Interviewer: A histidine lies among hydrophobic side chains at this site on the target, the IIA component of a glucose-subfamily PTS system from Bacillota.

The target's sequence is MFKKLFKKEKSETVYAHATGEFIPLSDVPDPVFNQKMMGEGIAIKPTNGTIVAPISGEIIQLADTLHAFGIRSELGQEILVHIGLETVALKGEGFKALAAMGDKVEKGDGIIQVDLAYIEEHAASTIVPMVVTNSADGKFEFEWKEVTETIAGKTEVFTTSSKS

The starting minibinder, 79 residues long, is SVLTKAKVNVLKLVPKGGKNLEEQLKEAFKKARKETEDKDVIKLLDKMEKQTLEAYKKLAKKGKYIKFQRKVVKIMIMN

Computed backbone of the complex, before any changes:
């Protein structure tokens, strides 16, 4: 028992990707997200248009229309952030890249700037799901935080541990 | 929406696999295209189908099925 306390498993903390209201993934009005078909995760209804890196890592995906990006974390989580719902149809209008494919970023760095008023008017929703797309691989254990409101890059939303 | 419905159908098919998967994927996209007259949605469905079938050929047919499943999730999120 004592030796196990000094043999620490690697862990990392994932932070809020936006400032706003926490939305459980099950409450997202899109069956792809609310049935966890894309993986485990959370969502935020943003009150600020700056979407940030939820964890330090590498940008491994950036949609041509800038409505989604992916980050690989140190532990190998592949975290995808989808900005708004059905926002691919906006063809990049209302989105501005603050980072590029392949960039190494720190948690809280701005990734995409969003015109929330535009998204609210022209898309199905401004809700921003964040999912761990490889969450079902059996490599990770998640500890979900109880949150109601978030501050981008500062509020902890979950902690992830490696399974051996 | 037609796009969301197509994503659900594809994501249900892929974990099952099977000998008929390529045909089932083509049929899922064909069905989705019949449910809309919006040319932009049809273009997105065509793009999604091309990416999905290319991933099937490059990964699933070569025995890299887990990589194929992950790639399909990526395609659905990124579109």

How do they meet?

Designer: Mainly through the binder's first and fourth helices, with help from the third. All structures and outcomes here are computed, and none has been measured.

Interviewer: Take Thr4Ile with Gln69Lys. Binder Thr4 touches target Pro31 and hydrogen-bonds to Glu86, while Gln69 has no lasting contact. How would this mutant fare?

Designer: It is predicted to be on par with the start, which we keep. Ile4 lacks the hydrogen bond but rests against target Asp30, Pro31 and Glu86, perhaps an even trade. Lys69 stays clear.

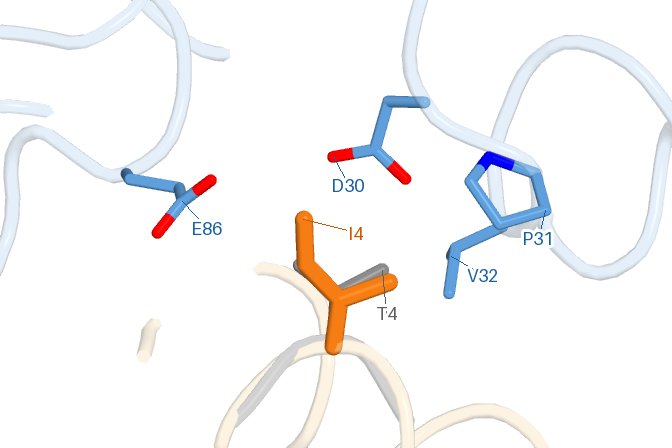
Thr4Ile near target Pro31 and Glu86, with the old side chain gray, the new one orange and target residues blue. These views use one predicted model apiece and draw its polar contacts as dashes; the discussion ignores those that don't recur across predictions.

Interviewer: In helix four, Arg70 forms a salt bridge with target Asp137, and Val73 touches target Met38 and Thr133. Would Arg70Asn with Val73Arg mature affinity?

Designer: Yes, in the prediction, so this becomes the best design so far. Asn70 hydrogen-bonds to target Asp137 and touches Asn134. Arg73 keeps valine's contacts and adds hydrogen bonds to the target backbone at Met37 and Thr133. Its length probably lets it both pack and reach those polar groups, though the changes share the credit.

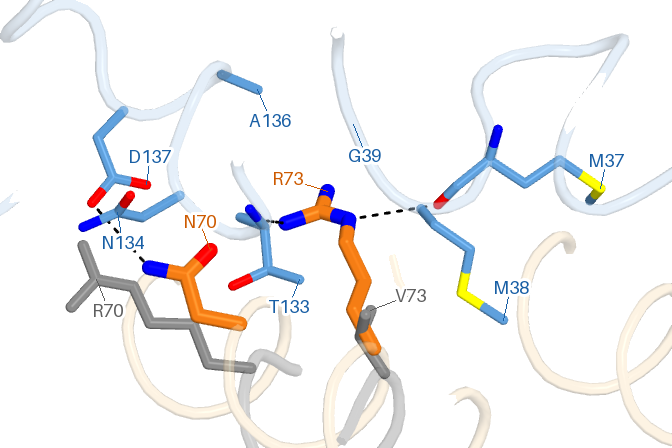
Val73Arg and Arg70Asn beside target Met37, Met38, Thr133 and Asp137.

Interviewer: Binder Asp40 pairs with target Lys91, and Ile77 sits against target Met38, Leu80 and that histidine, His82. How do Asp40Gln and Ile77Trp change affinity?

Designer: They are expected to lower it sharply, so neither stays. Gln40 trades the salt bridge for a hydrogen bond to target Ala89's backbone. Trp77 reaches further, including target Phe33 and Val131, but Arg73 loses Thr133. The bulky ring may displace its helix.

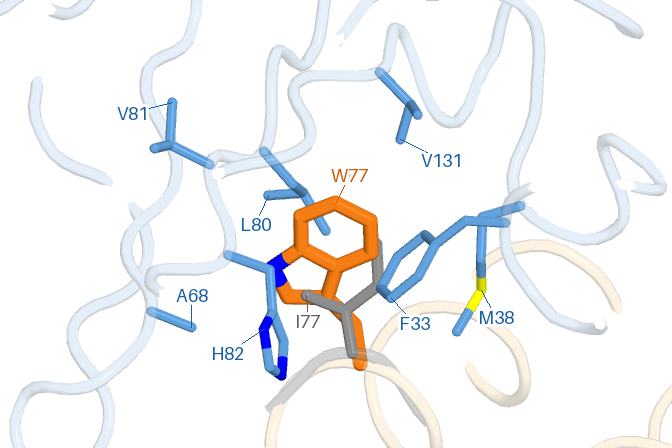
Ile77Trp among target Phe33, Met38, Leu80 and His82.

Interviewer: How would Thr4Ile fare with Gln24Glu? Thr4 now touches only target Pro31, and Gln24, in helix two, has no regular partner.

Designer: Likely level with the best design so far, which stands. Ile4 meets target Pro31 and Glu86, and Glu24 stays off the target. Position 4 seems to accept either branched residue.

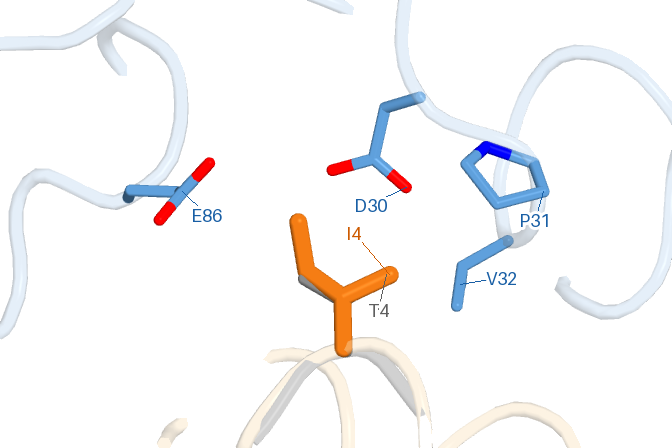
Thr4Ile beside target Asp30, Pro31, Val32 and Glu86.

Interviewer: Would Val8Ala, Lys16Ala and Lys67Glu mature affinity? Val8 lies against target Pro31 and Met37, while neither lysine holds a contact.

Designer: The prediction says yes, and this is now the best design so far. Ala8 touches only target Met37, and the other new residues make no lasting contact. Asn70 switches its hydrogen bonding from target Asp137 to Glu78 and Thr133. Alanine favors helices, and its small size may let the binder settle differently, but no change is isolated.

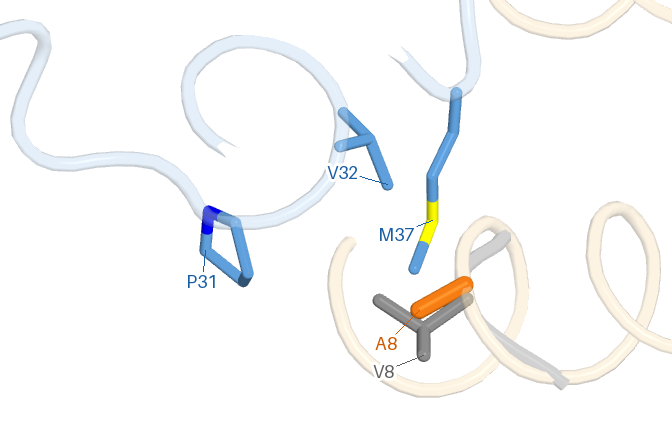
Val8Ala facing target Pro31, Val32 and Met37.

Interviewer: Binder Lys7 grazes target Val32, and Leu44, in helix three, rests on target Val88. What do Lys7Gly and Leu44Trp do to affinity?

Designer: Modelled affinity falls steeply, and both are dropped. Gly7 touches nothing, Trp44 only brushes Val88, and helix one loses contacts with target Pro31 and Glu86. Glycine may loosen that helix, or tryptophan may fit poorly.

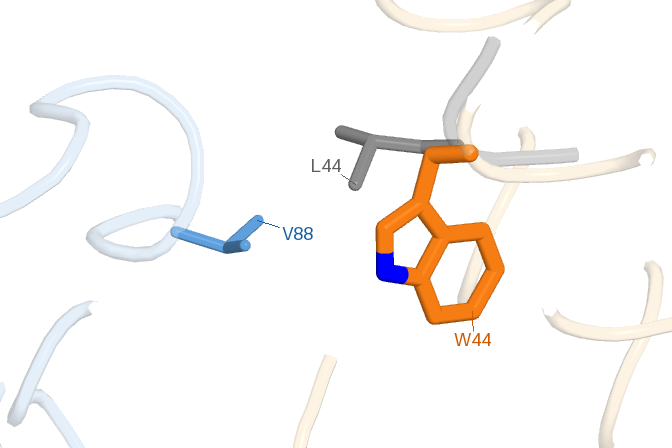
Leu44Trp next to target Val88.

Interviewer: How would Leu11Trp with Lys74Leu fare? Leu11 touches target Val32, Met37 and Met38. Lys74 lies along target Gln61, Leu80 and Thr133 and forms a salt bridge with Glu78.

Designer: Likely worse than the best design so far, so we keep neither. Trp11 loses Val32, while Leu74 retains only Gln61 and Leu80. Leucine can mimic lysine's hydrocarbon stem but not its charged tip, which may explain part of the decline.

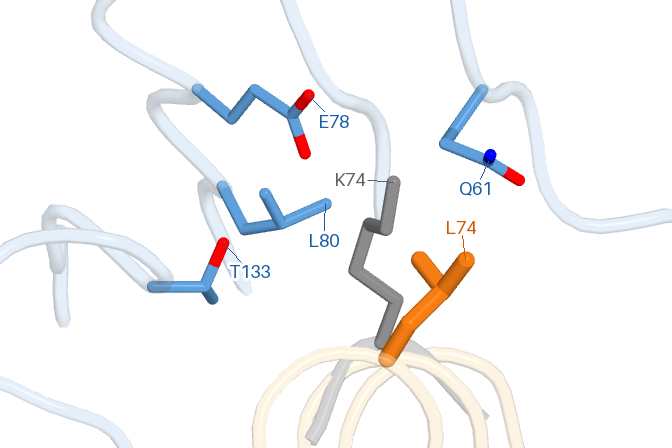
Lys74Leu among target Gln61, Glu78, Leu80 and Thr133.

Interviewer: At the binder's ends, Ser1 hydrogen-bonds to target Glu86, and Asn79 skims target His67 and Val88. Would Ser1Glu with Asn79Ser mature affinity?

Designer: No, predicted affinity erodes, and the mutant is set aside. Glu1 puts a negative charge beside Glu86, so repulsion plausibly replaces the hydrogen bond. Ser79 makes only glancing contacts.

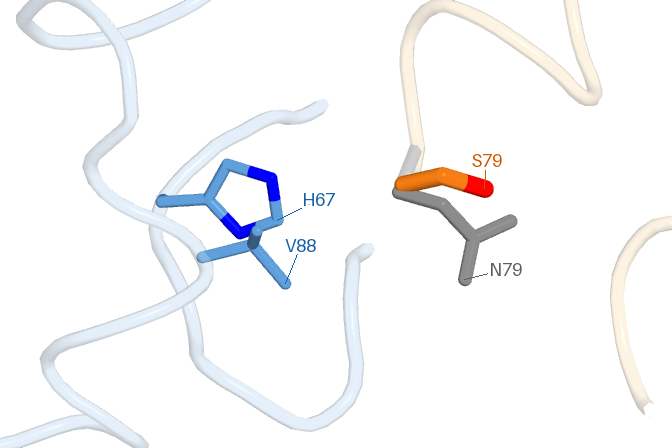
Asn79Ser near target His67 and Val88.

Interviewer: How do Leu3Met, Arg73Val and Met78Ser change affinity? Leu3 grazes target Val88, Arg73 bonds to the target backbone, and Met78 lies on target Gln61, Ala63 and Ala68.

Designer: They probably lower it greatly, and none is kept. The binder has no reliable modelled placement, so new contacts can't be read. Valine's side chain cannot hydrogen-bond, and serine offers little hydrophobic surface; either could matter.

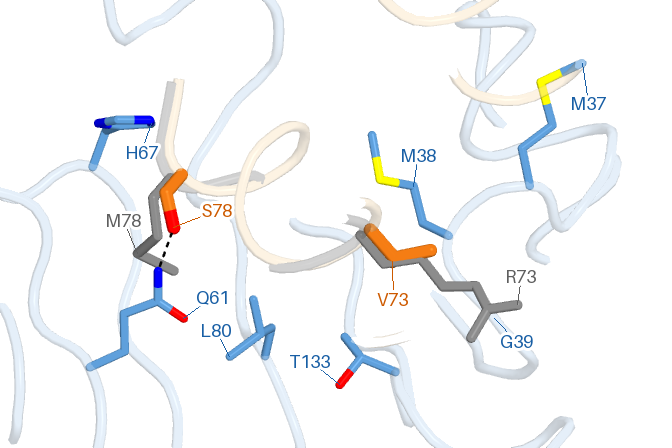
Met78Ser and Arg73Val with target Met37, Met38, Gln61 and Thr133.

Interviewer: How would Ser1Leu, Lys7Glu and Ile77Thr fare? Ser1 bonds to target Glu86, Lys7 brushes Val32, and Ile77 covers Met38, Leu80 and His82.

Designer: Far worse in the prediction, so they are discarded. The binder's position is again uncertain. I suspect the smaller, polar threonine suits that hydrophobic patch poorly, but the other changes could contribute.

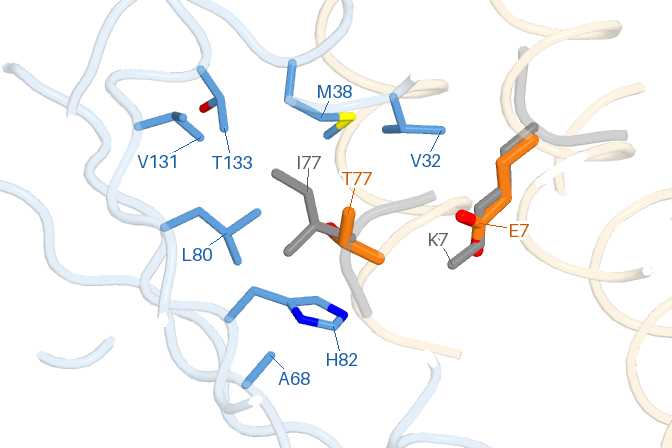
Ile77Thr and Lys7Glu with target Val32, Met38, Leu80 and His82.

Interviewer: Binder Lys12 touches target Met37, and Lys47 pairs with target Asp64. Would Lys12Glu with Lys47Ala mature affinity?

Designer: No, computed affinity drops heavily, and both lysines stay. Glu12 still touches Met37, but Ala47 loses the salt bridge, and Asn70 lets go of its bonds to target Glu78 and Thr133. Making the binder more negative probably hurts at a site rimmed with acids.

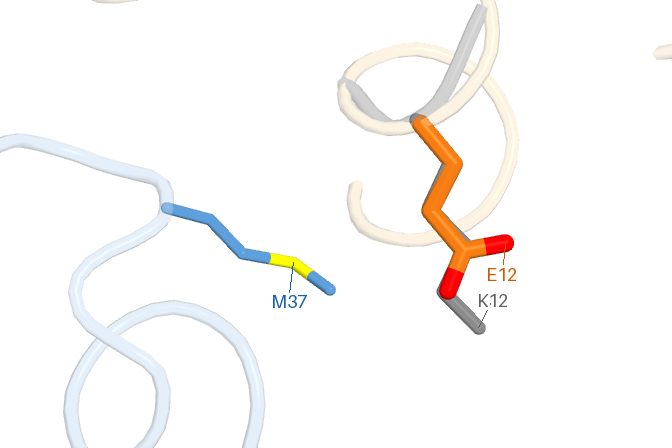
Lys12Glu beside target Met37.

Interviewer: Binder Ala8 and Lys12 both touch target Met37. How do Ala8Ser and Lys12Arg change affinity?

Designer: They probably leave it unchanged, so the best design so far stands. Both new residues still meet Met37. Serine stays small and arginine stays positive, which may be enough here.

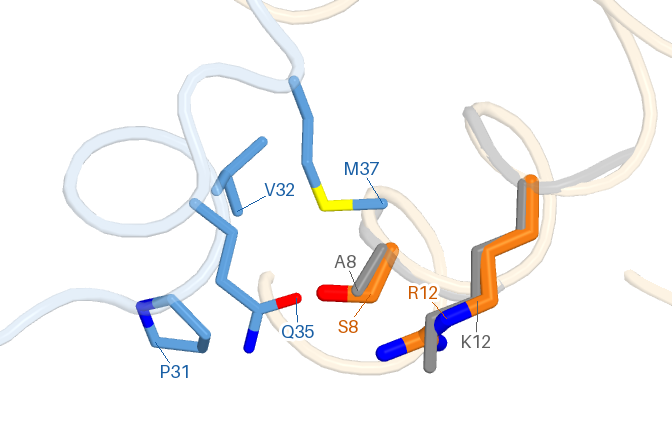
Ala8Ser and Lys12Arg near target Pro31, Val32, Gln35 and Met37.

Interviewer: How would Asn70Glu with Met78Leu fare? Asn70 hydrogen-bonds to target Glu78 and Thr133, while the binder's Met78 touches target Gln61, Ala63 and Ala68.

Designer: Likely much worse, and neither carries forward. Glu70 loses those bonds and sits near target Glu78 and Asp137, which should repel it. The shorter, branched Leu78 no longer reaches Ala68.

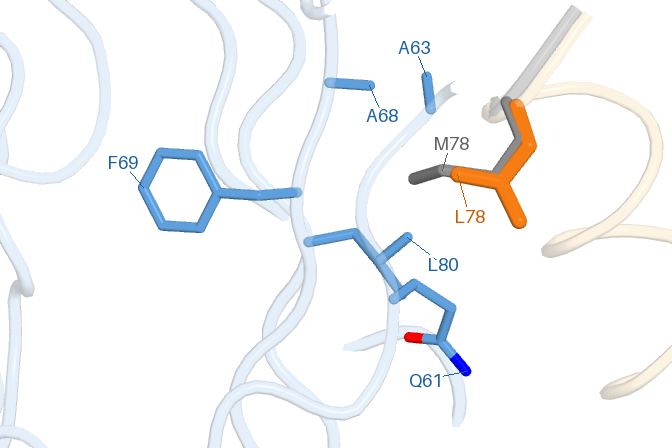
Met78Leu by target Gln61, Ala63 and Ala68.

Interviewer: Would Ala8Tyr, Leu44Phe and Lys74Tyr mature affinity? Ala8 touches target Met37, Leu44 touches Val88, and Lys74 pairs with Glu78.

Designer: No, they are predicted to erode it, and we leave them out. Tyr8 adds target Pro31 and Val32, Phe44 adds Ala89, and Tyr74 hydrogen-bonds to Glu78. The extra contacts don't explain the decline, though losing the salt bridge might.

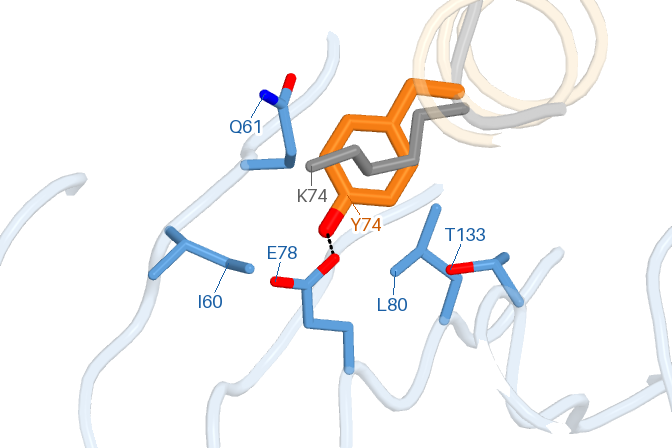
Lys74Tyr with target Gln61, Glu78, Leu80 and Thr133.

Interviewer: How do Lys74Glu and Met78Phe change affinity? Lys74 has its salt bridge to target Glu78, and binder Met78 rests on target Gln61, Ala63 and Ala68.

Designer: They are expected to lower it greatly, so both are rejected. Phe78 extends to target Phe69 and Leu80, but Glu74 keeps only Gln61, now with a hydrogen bond. Reversing the charge near target Glu78 is a plausible cause, although the ring could also be responsible.

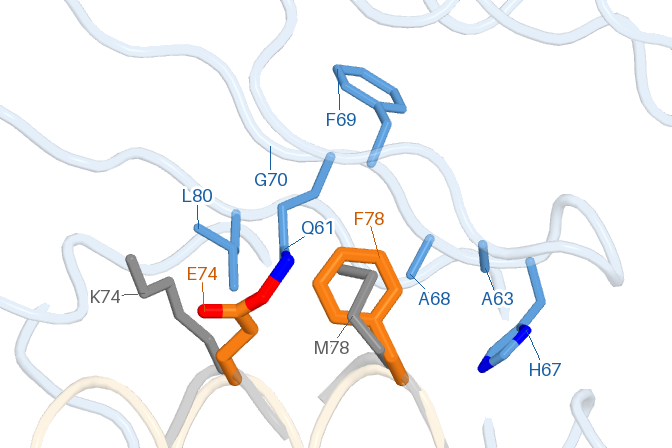
Met78Phe and Lys74Glu among target Gln61, Ala68, Phe69 and Leu80.

Interviewer: Which design comes out best overall?

Designer: The one carrying Val8Ala, Lys16Ala, Lys67Glu, Arg70Asn and Val73Arg. It has a confidently modelled interface and is predicted to bind far better than the start.

Its sequence is SVLTKAKANVLKLVPAGGKNLEEQLKEAFKKARKETEDKDVIKLLDKMEKQTLEAYKKLAKKGKYIEFQNKVRKIMIMN

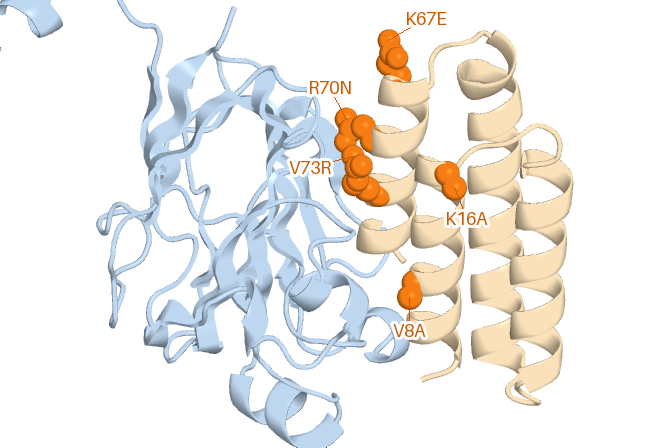
The final complex, with the target pale blue, the binder pale orange and side chains that differ from the start as orange spheres.

Interviewer: What does this target want from a binder?

Designer: The changes come in groups, so each preference is an inference. The predictions favor medium-sized hydrophobic residues: Ile77 against target Met38, Leu80 and His82, Met78 over Ala63 and Ala68, Leu11 by Met37, and Leu44 on Val88. Position 8 seems best kept small, while position 4 takes threonine or isoleucine.

Around these, they favor complementary polar groups: Arg73 reaching the target backbone, Asn70 bonding to target Glu78 and Thr133, and Ser1 to Glu86. Binder Lys74, Lys47 and Asp40 pair with target Glu78, Asp64 and Lys91, respectively.

They argue against acids at binder positions 1, 12, 70 and 74, against giving up salt bridges, and against replacing the hydrophobic residues with aromatic rings or small polar side chains. Touching more of the target does not by itself improve predicted binding.